# A minibinder for a rubrerythrin-domain protein

The target, a rubrerythrin diiron-binding domain-containing protein: MESSSENIDNLLIEAMNAEIKAKEFYIYASEKAQSKAGKKLFKELADFEQNHYDRVKGIIQTRKNGQKVEDIFSSPGIPSVRSEIEGEFEPNKDEVAMVIDLAIKAEKNAQERYLKIAKMLKDEKEKQIFSNLAQDEKNHQRILEDEFYNLSNKGTIIWE

The starting design, a 64-residue minibinder: MTKEELKKLIEFLIKTVFGKDSYHDLFFLLFGLENGSDVPYVEKQLIKVIKKELKEKKKKKKKQ

Predicted starting complex, target first:
Amino acid sequence: MESSSENIDNLLIEAMNAEIKAKEFYIYASEKAQSKAGKKLFKELADFEQNHYDRVKGIIQTRKNGQKVEDIFSSPGIPSVRSEIEGEFEPNKDEVAMVIDLAIKAEKNAQERYLKIAKMLKDEKEKQIFSNLAQDEKNHQRILEDEFYNLSNKGTIIWE
Amino acid sequence: MTKEELKKLIEFLIKTVFGKDSYHDLFFLLFGLENGSDVPYVEKQLIKVIKKELKEKKKKKKKQ
Repeated sequence: MESSSENIDNLLIEAMNAEIKAKEFYIYASEKAQSKAGKKLFKELADFEQNHYDRVKGIIQTRKNGQKVEDIFSSPGIPSVRSEIEGEFEPNKDEVAMVIDLAIKAEKNAQERYLKIAKMLKDEKEKQIFSNLAQDEKNHQRILEDEFYNLSNKGTIIWE
Repeated sequence: MTKEELKKLIEFLIKTVFGKDSYHDLFFLLFGLENGSDVPYVEKQLIKVIKKELKEKKKKKKKQ
């Protein structure tokens, strides 16, 4: 009778809606950043959240049709961060730092949500898909933590 | 204040078009509150957003 984890379909819909909001968050973040590097970082994260939305939506539709979920998408590559001796100065560093701090916590929350979904699923392919989604969010968290450090200590964003 | 009270306050500020530049900041704080940021942190940042908006309104009055 625990309602918080009994209905997988509700969790999937919540995840899909959270991806929409995360995309909107990153779009607004890209507008807040004034550096080219900052804008590119957030635009790429917004695109990544759109990809996650599309993947979760596709899984929901496949499950409703009674079809067996196949590996219908490849895992996104880990974004490449090239460390430079100097990054690009972010003139809006204090506001961008706040945005990144909020984003780090949201990525942790998304990771936990996908892991919870994976644990509830019985099919091993479905479990793996959501474990991969959780790993993507963990990668996003690490990217953001690295950029938060650079921004806080150097006022720069290294993303290329 | 409670998480729900803070959420309602931020939603109210968004709906009143508190300031065009502040809309994204308020969206960020609401998003953070719903996605794992704690209440004291969001309260602190909200105060900064409000102070910034009031400072911007003073600058606009001086230009007139």

The site lies on the target's helices. F25, Y28, A29, M98, V99, L102 and A106 offer a largely nonpolar surface, with charged residues such as K21, E31, K32 and E95 around it. The binder meets it mainly with its second helix: Y23, H24, F27, F28, F31 and N35 pack against the target, and D25 forms a salt bridge with target K32. Its third helix adds Y41, Q45 and K52.

All structures and binding outcomes here are computed predictions, not measurements. Each step mutates the best design so far and is compared with it.

## The second helix and its neighbours

If we swap in L29A+F31W+N35F+S37A, does the binder hold the target any differently? Yes, its predicted hold is far weaker. Binder F31 had packed against target K21, A22, F25 and A106, with N35 also against A106. Enlarging both may crowd that patch, while the alanines trim side chains that brushed target L102. No reliable pose emerges to separate these effects.

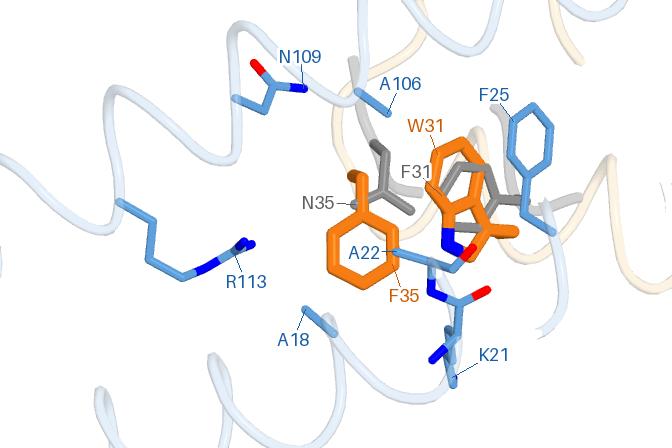
F31W and N35F near target K21, F25 and A106, with old side chains in gray, new ones in orange and target residues in blue. Only one of the repeated predictions is pictured each time, with dashes for its possible hydrogen bonds; the text counts only contacts that most of the models share.

Would G19A+V42I make a stronger or weaker binder? Stronger, by prediction, so both mutations are carried forward. Binder position 19, in a loop, makes no lasting target contact either way. In the third helix, I42 just reaches target L102, which V42 did not, while binder Y41 stops packing there. These small changes hardly explain the gain, though alanine may stiffen the loop.

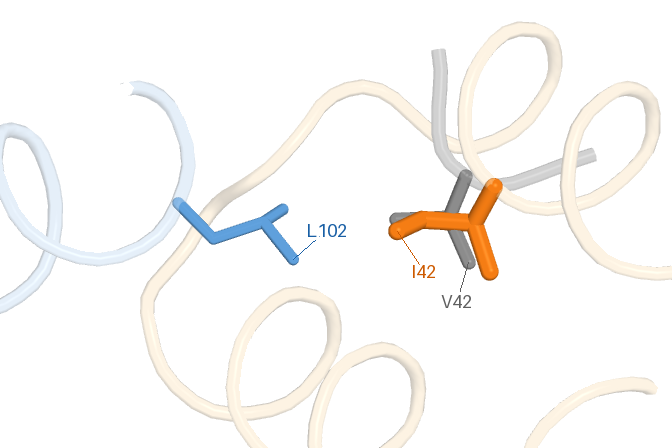
V42I beside target L102.

Is D21N+F31Y+S37D+I42V an upgrade or a downgrade? A large predicted downgrade, with no dependable pose. Binder D21 had paired with target K32, and asparagine lacks the charge for that salt bridge. Y31 adds a hydroxyl at a mostly nonpolar patch, D37 puts a charge near target L102, and V42 reverses an earlier mutation. Any of these could contribute.

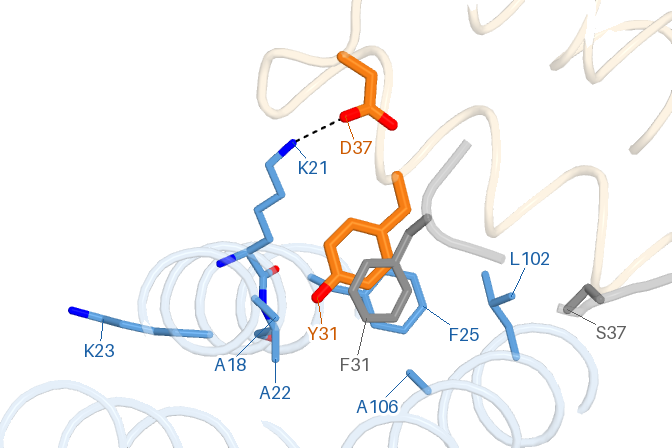
F31Y and S37D with target K21, F25, L102 and A106.

Does Y23W+F27Y+F31Q+S37D favour or disfavour binding? It is predicted to disfavour it strongly, and the pose becomes uncertain. Binder Y23 and F27 had both rested on target Y28, and F27 and F31 on target F25. All these rings change together. Flexible, polar glutamine seems a particularly poor substitute for the flat face of F31, but its effect is not isolated.

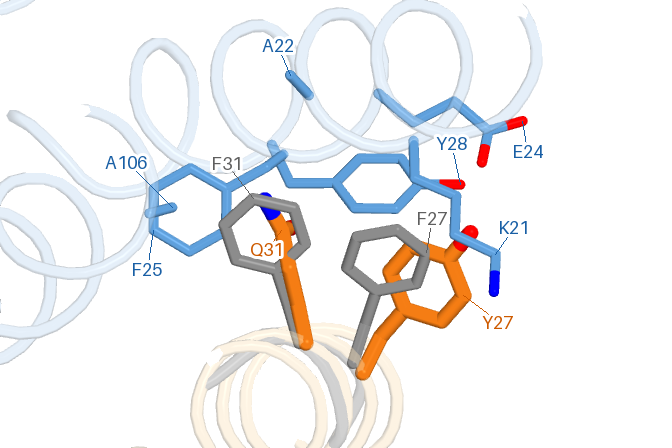
F27Y and F31Q, overlaid on the earlier design's pose, with target E24, F25, Y28 and A106.

Is L29V+S37G a gain or a loss? Seemingly a large loss in predicted binding. Binder L29 had grazed target M98 and L102, and loop residue S37 had grazed L102 and K105. Neither smaller replacement keeps a lasting contact. Such light contacts explain little, so shape may matter: valine suits a helix less than leucine does, and glycine loosens a loop.

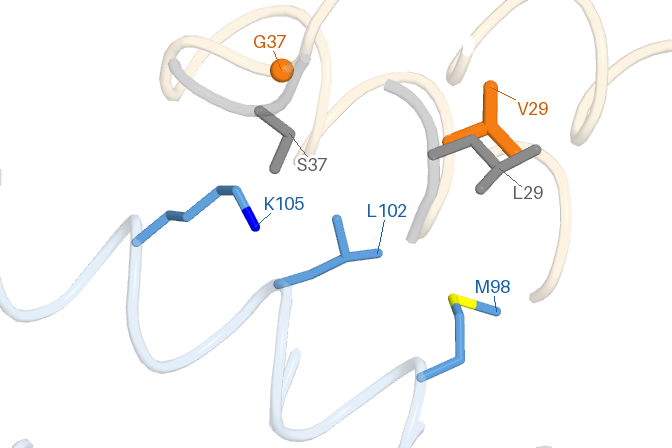
L29V and S37G with target M98, L102 and K105.

## Around the target's aromatic rings

What's the verdict on Y23F+F28Y? Very unfavourable for predicted binding, leaving no trustworthy pose. One mutation removes a hydroxyl from the binder ring lying on target Y28. The other adds one to binder F28, which had nestled among target F25, Y28, A29, K32 and V99. Burying a hydroxyl without a hydrogen-bond partner is costly, so F28Y is a plausible cause, though Y23F may share the blame.

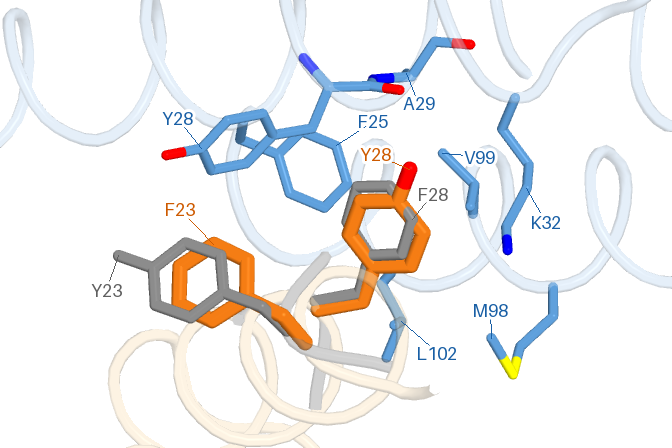
F28Y and Y23F with target F25, Y28, A29, K32 and V99.

Does Y23V+D25Y+F31V+N35M change the binder's hold? Yes, the modelled hold is much weaker, and no clear pose remains. The valines replace broad rings that had covered target Y28 and F25. Tyrosine cannot keep binder D25's salt bridge to target K32, nor can methionine readily replace the hydrogen bond from binder N35 to target N109. Packing and polar pairing probably both suffer.

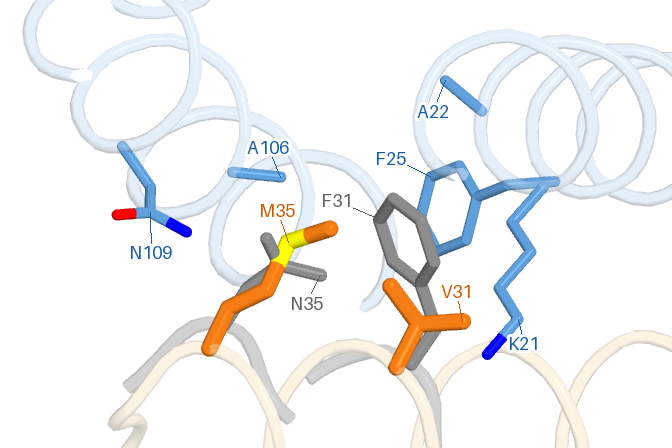
N35M and F31V, overlaid on the earlier design's pose, with target K21, F25, A106 and N109.

With T16S+H24K+S37A+Q45N, is the binder stronger or weaker? Far weaker, as predicted by the modelling. Binder K24 gains a salt bridge to target E31 but gives up histidine's packing on target Y28. Binder Y23 and F27 also leave that ring, and D25 loses its bridge to target K32. The shorter N45 no longer reaches target M98, A37 still brushes L102, and position 16 stays clear. The new charge pair, and new packing of binder F28 on target L102, apparently cannot repay these losses.

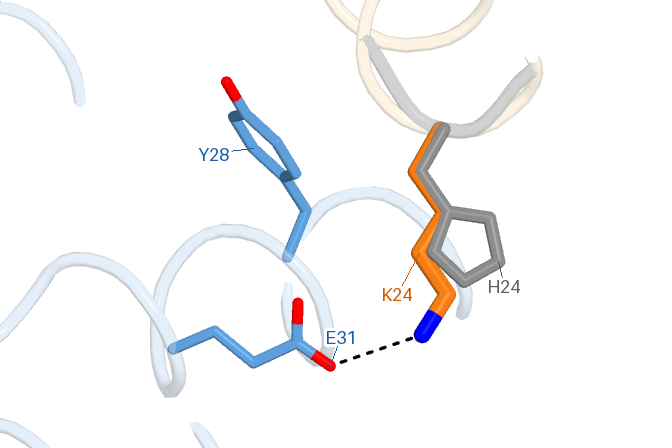
H24K with target Y28 and E31, the old binder overlaid on the new pose.

Would D21Y+F27H+F28Y+S37T be an upgrade or a downgrade? A steep computed downgrade, without a reliable pose. Binder position 21 loses the charge that paired with target K32, and loop position 37 gains a branched side chain. Both phenylalanines that had packed on target F25 and Y28 become more polar, which probably suits this greasy surface poorly.

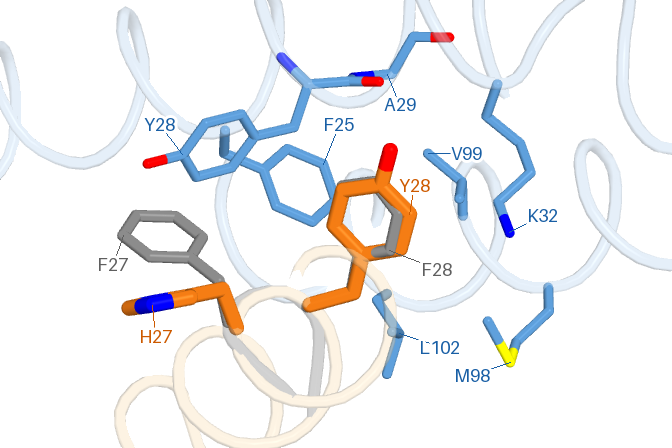
F28Y and F27H with target F25, Y28, K32 and V99.

## The patch between target K21 and A106

How does F31Y+K57R bear on binding? The prediction is about unchanged, and neither mutation is kept. Binder Y31 packs on target K21, A22, F25 and A106, just as phenylalanine did. Position 57 stays off the target, while binder K52 loses its salt bridge to target E95. Tyrosine can evidently fit here, suggesting that it was not the sole cause of the large loss with D21N+F31Y+S37D+I42V.

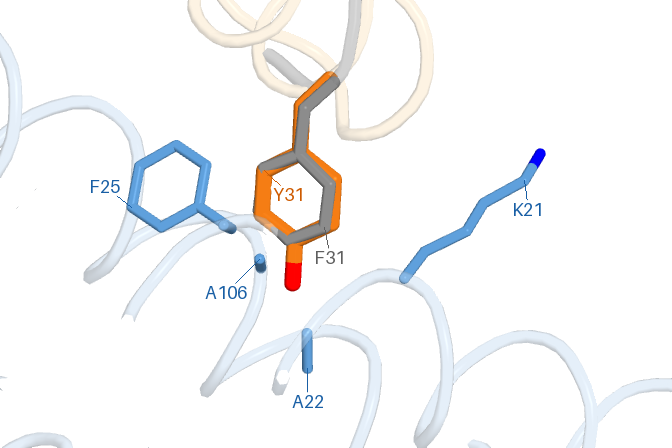
F31Y with target K21, A22, F25 and A106.

Should we expect a gain or a loss from F27E+F31L+E34S+K52L? A heavy loss in predicted binding, with the pose unresolved. Binder F27 had packed on target E24, F25 and Y28, so glutamate would both remove a ring and bring like charges together. L31 removes another ring. Serine and leucine also cannot form the salt bridges that binder E34 and K52 made to target K21 and E95.

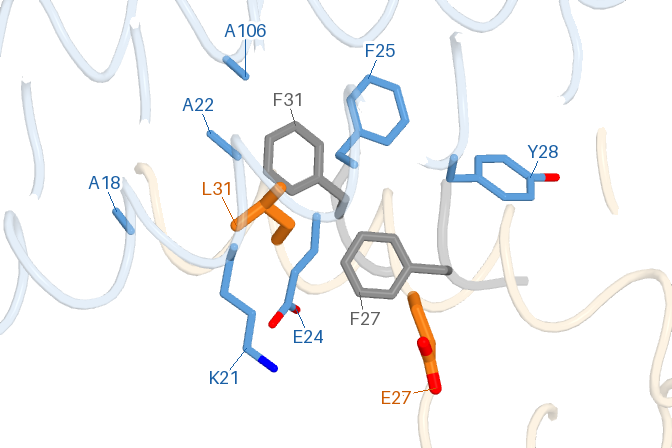
F31L and F27E with target K21, E24, F25 and Y28.

What's the verdict on F31L+N35W? Unfavourable, with far weaker predicted binding. The pose shifts, and binder W35 spreads over target A18, K21, A22, F25, Y26, A103, A106 and E107, taking over the patch F31 had held. L31 now lies on target F25 and Y28. The binder's loop gains hydrogen bonds, but its Y23 leaves target Y28 and its F27 leaves target E24 and F25. Extensive packing by one residue seems not to compensate for displacing the others.

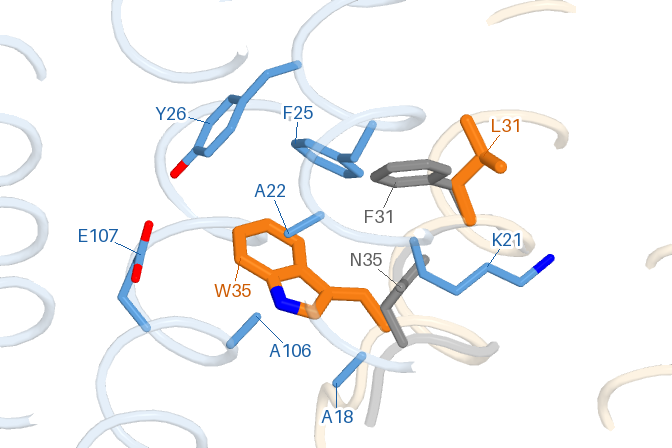
N35W and F31L with target K21, A22, F25 and A106, the old binder overlaid on the new pose.

## The pocket by target V99 and its rim

If we swap in F28Y+Q45M, does the binder hold on differently? Yes, its computed hold drops sharply, and no convincing pose is found. Methionine would seem compatible with target M98, where binder Q45 had packed. Suspicion therefore falls again on the hydroxyl at binder position 28, in the pocket lined by target F25, A29 and V99, although it is not tested alone.

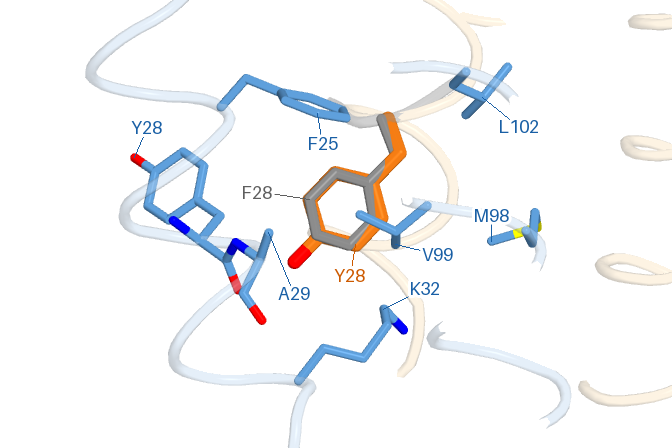
F28Y with target F25, Y28, A29, K32 and V99.

Does F28M+N35T give a stronger or weaker binder? Neither; predicted binding is comparable, and the best design so far stays. Binder M28 keeps the phenylalanine's contacts except target A29. T35 still packs on target A106 and touches N109 without the former hydrogen bond. Binder H24 gains a hydrogen bond to target E31, and Y41 packs on target L102 again. The pocket seems to accept a flexible nonpolar chain in place of a ring.

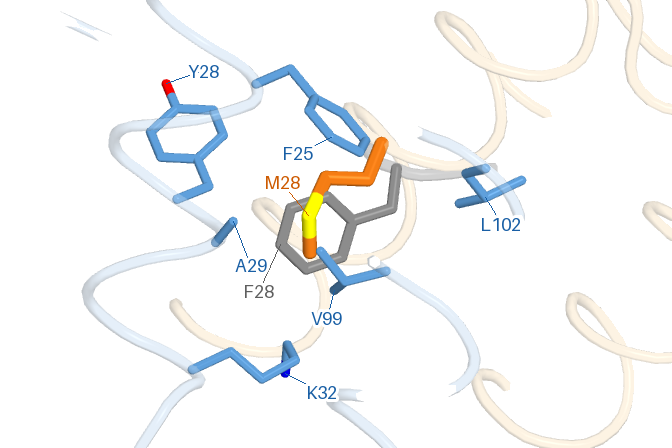
F28M with target F25, Y28, K32 and V99.

Is K20M+H24N+F27Y+G36N an upgrade or a downgrade? A major downgrade in predicted binding. Binder M20 loses lysine's salt bridge to target E31. N24 and Y27 still touch target Y28, but Y27 lacks phenylalanine's packing on target E24 and F25, and binder Y23 comes off target Y28. In the loop, N36 only skims target K105 and N109. Thinner coverage of the target's rings is a likely contributor.

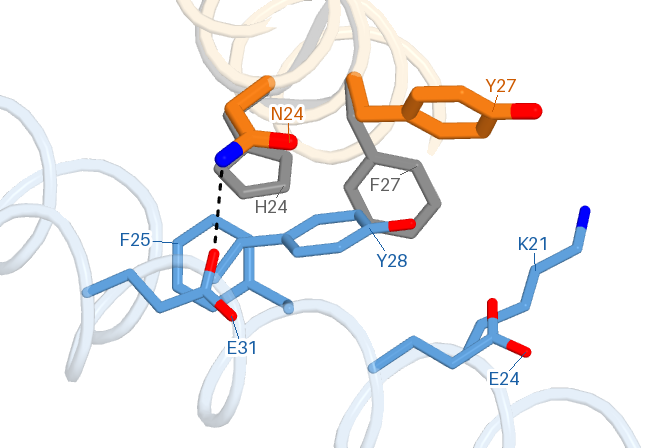
F27Y and H24N with target E24, F25, Y28 and E31.

## The binder's framework and contact face

Does F18E+S22I+E53D+L54K favour or disfavour binding? It favours binding in the prediction, and all four mutations are carried forward. Binder position 18 lies in a loop, 22 in the second helix, and 53 and 54 in the third. None has a lasting target contact before or after, so contacts do not explain the result. An effect on the binder's own fold is possible, but no single mutation can be credited.

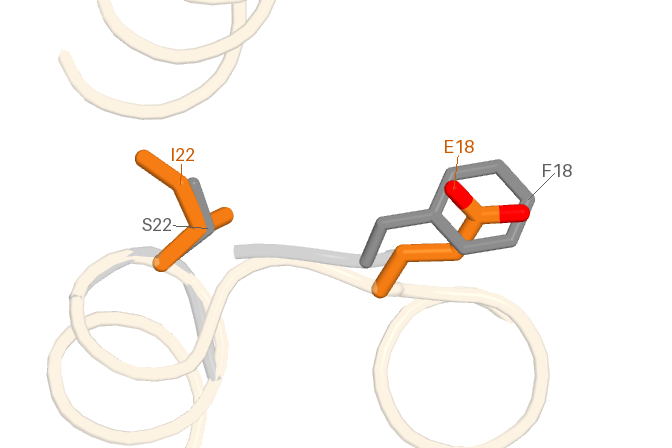
F18E and S22I, with no target residue close enough to be drawn.

Is F28Y+F31L+Y41T+I42L a gain or a loss? Seemingly a severe loss in modelled binding, with no settled pose. Binder Y41 and I42 had only brushed the target around L102, whereas F28 and F31 had packed broadly on and around target F25. The added hydroxyl and missing ring are the likelier causes, since each appeared in earlier large losses.

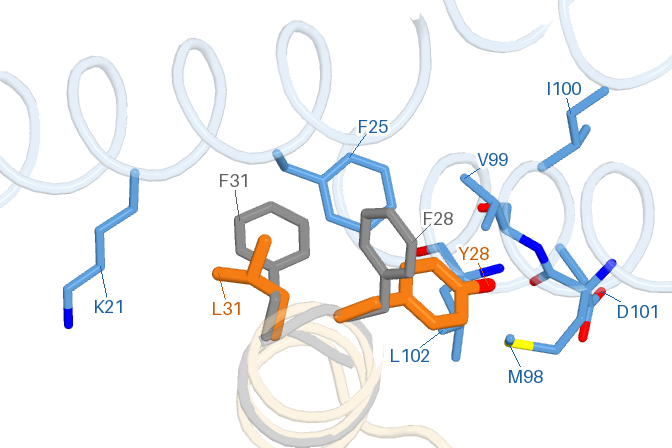
F28Y and F31L, overlaid on the earlier design's pose, with target K21, F25, V99 and L102.

What's the verdict on V17A+F31Y? Unfavourable, with weaker predicted binding. Binder Y31 again keeps the contacts with target K21, A22, F25 and A106, and loop position 17 stays off the target. Binder D25 even moves away from the like charge of target E95, so contacts do not account for the decline. Because F31Y was tolerated earlier, V17A may be disturbing the binder's own packing, though the surrounding sequence has changed too.

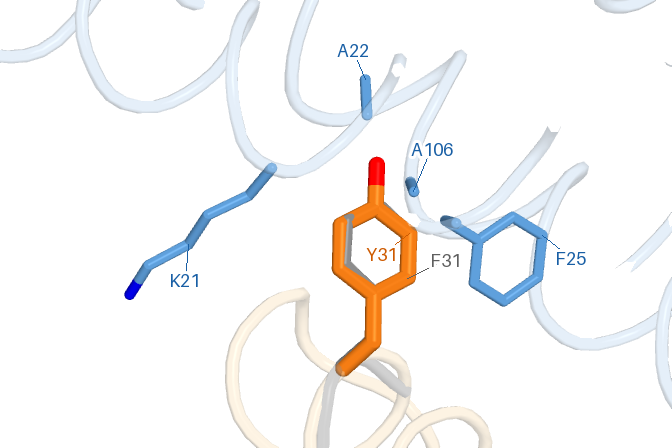
F31Y among target K21, A22, F25 and A106.

## What this target wants

The best design overall carries F18E+G19A+S22I+V42I+E53D+L54K. It is predicted to bind far better than the start, with a confidently modelled interface.

Its sequence: MTKEELKKLIEFLIKTVEAKDIYHDLFFLLFGLENGSDVPYIEKQLIKVIKKDKKEKKKKKKKQ

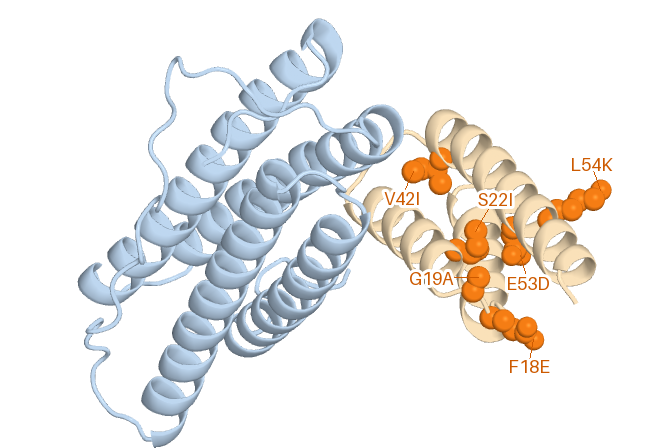
The final complex, with the target in pale blue, the binder in pale orange and side chains that differ from the start as orange spheres.

The predictions favour a helix that lays rings across target F25 and Y28. Binder F27, F28 and F31 form the core, while Y23 and H24 help cover target Y28. Position 28 appears to need a nonpolar side chain: phenylalanine, or perhaps methionine. Position 31 suits phenylalanine and can tolerate tyrosine, and position 35 suits a modest polar residue such as asparagine or threonine.

At the rim, the favoured design pairs binder K20 with target E31, D25 with target K32, E34 with target K21, and K52 with target E95. Binder Q45 rests on target M98.

The predictions argue against tyrosine at binder position 28, more polar residues at 27, tryptophan or non-aromatic residues at 31, bulky residues at 35, and replacing Y23, H24, L29 or S37. These warnings are inferences, because every step combines mutations. Both predicted gains keep the central contact residues and change positions that touch the target lightly or not at all.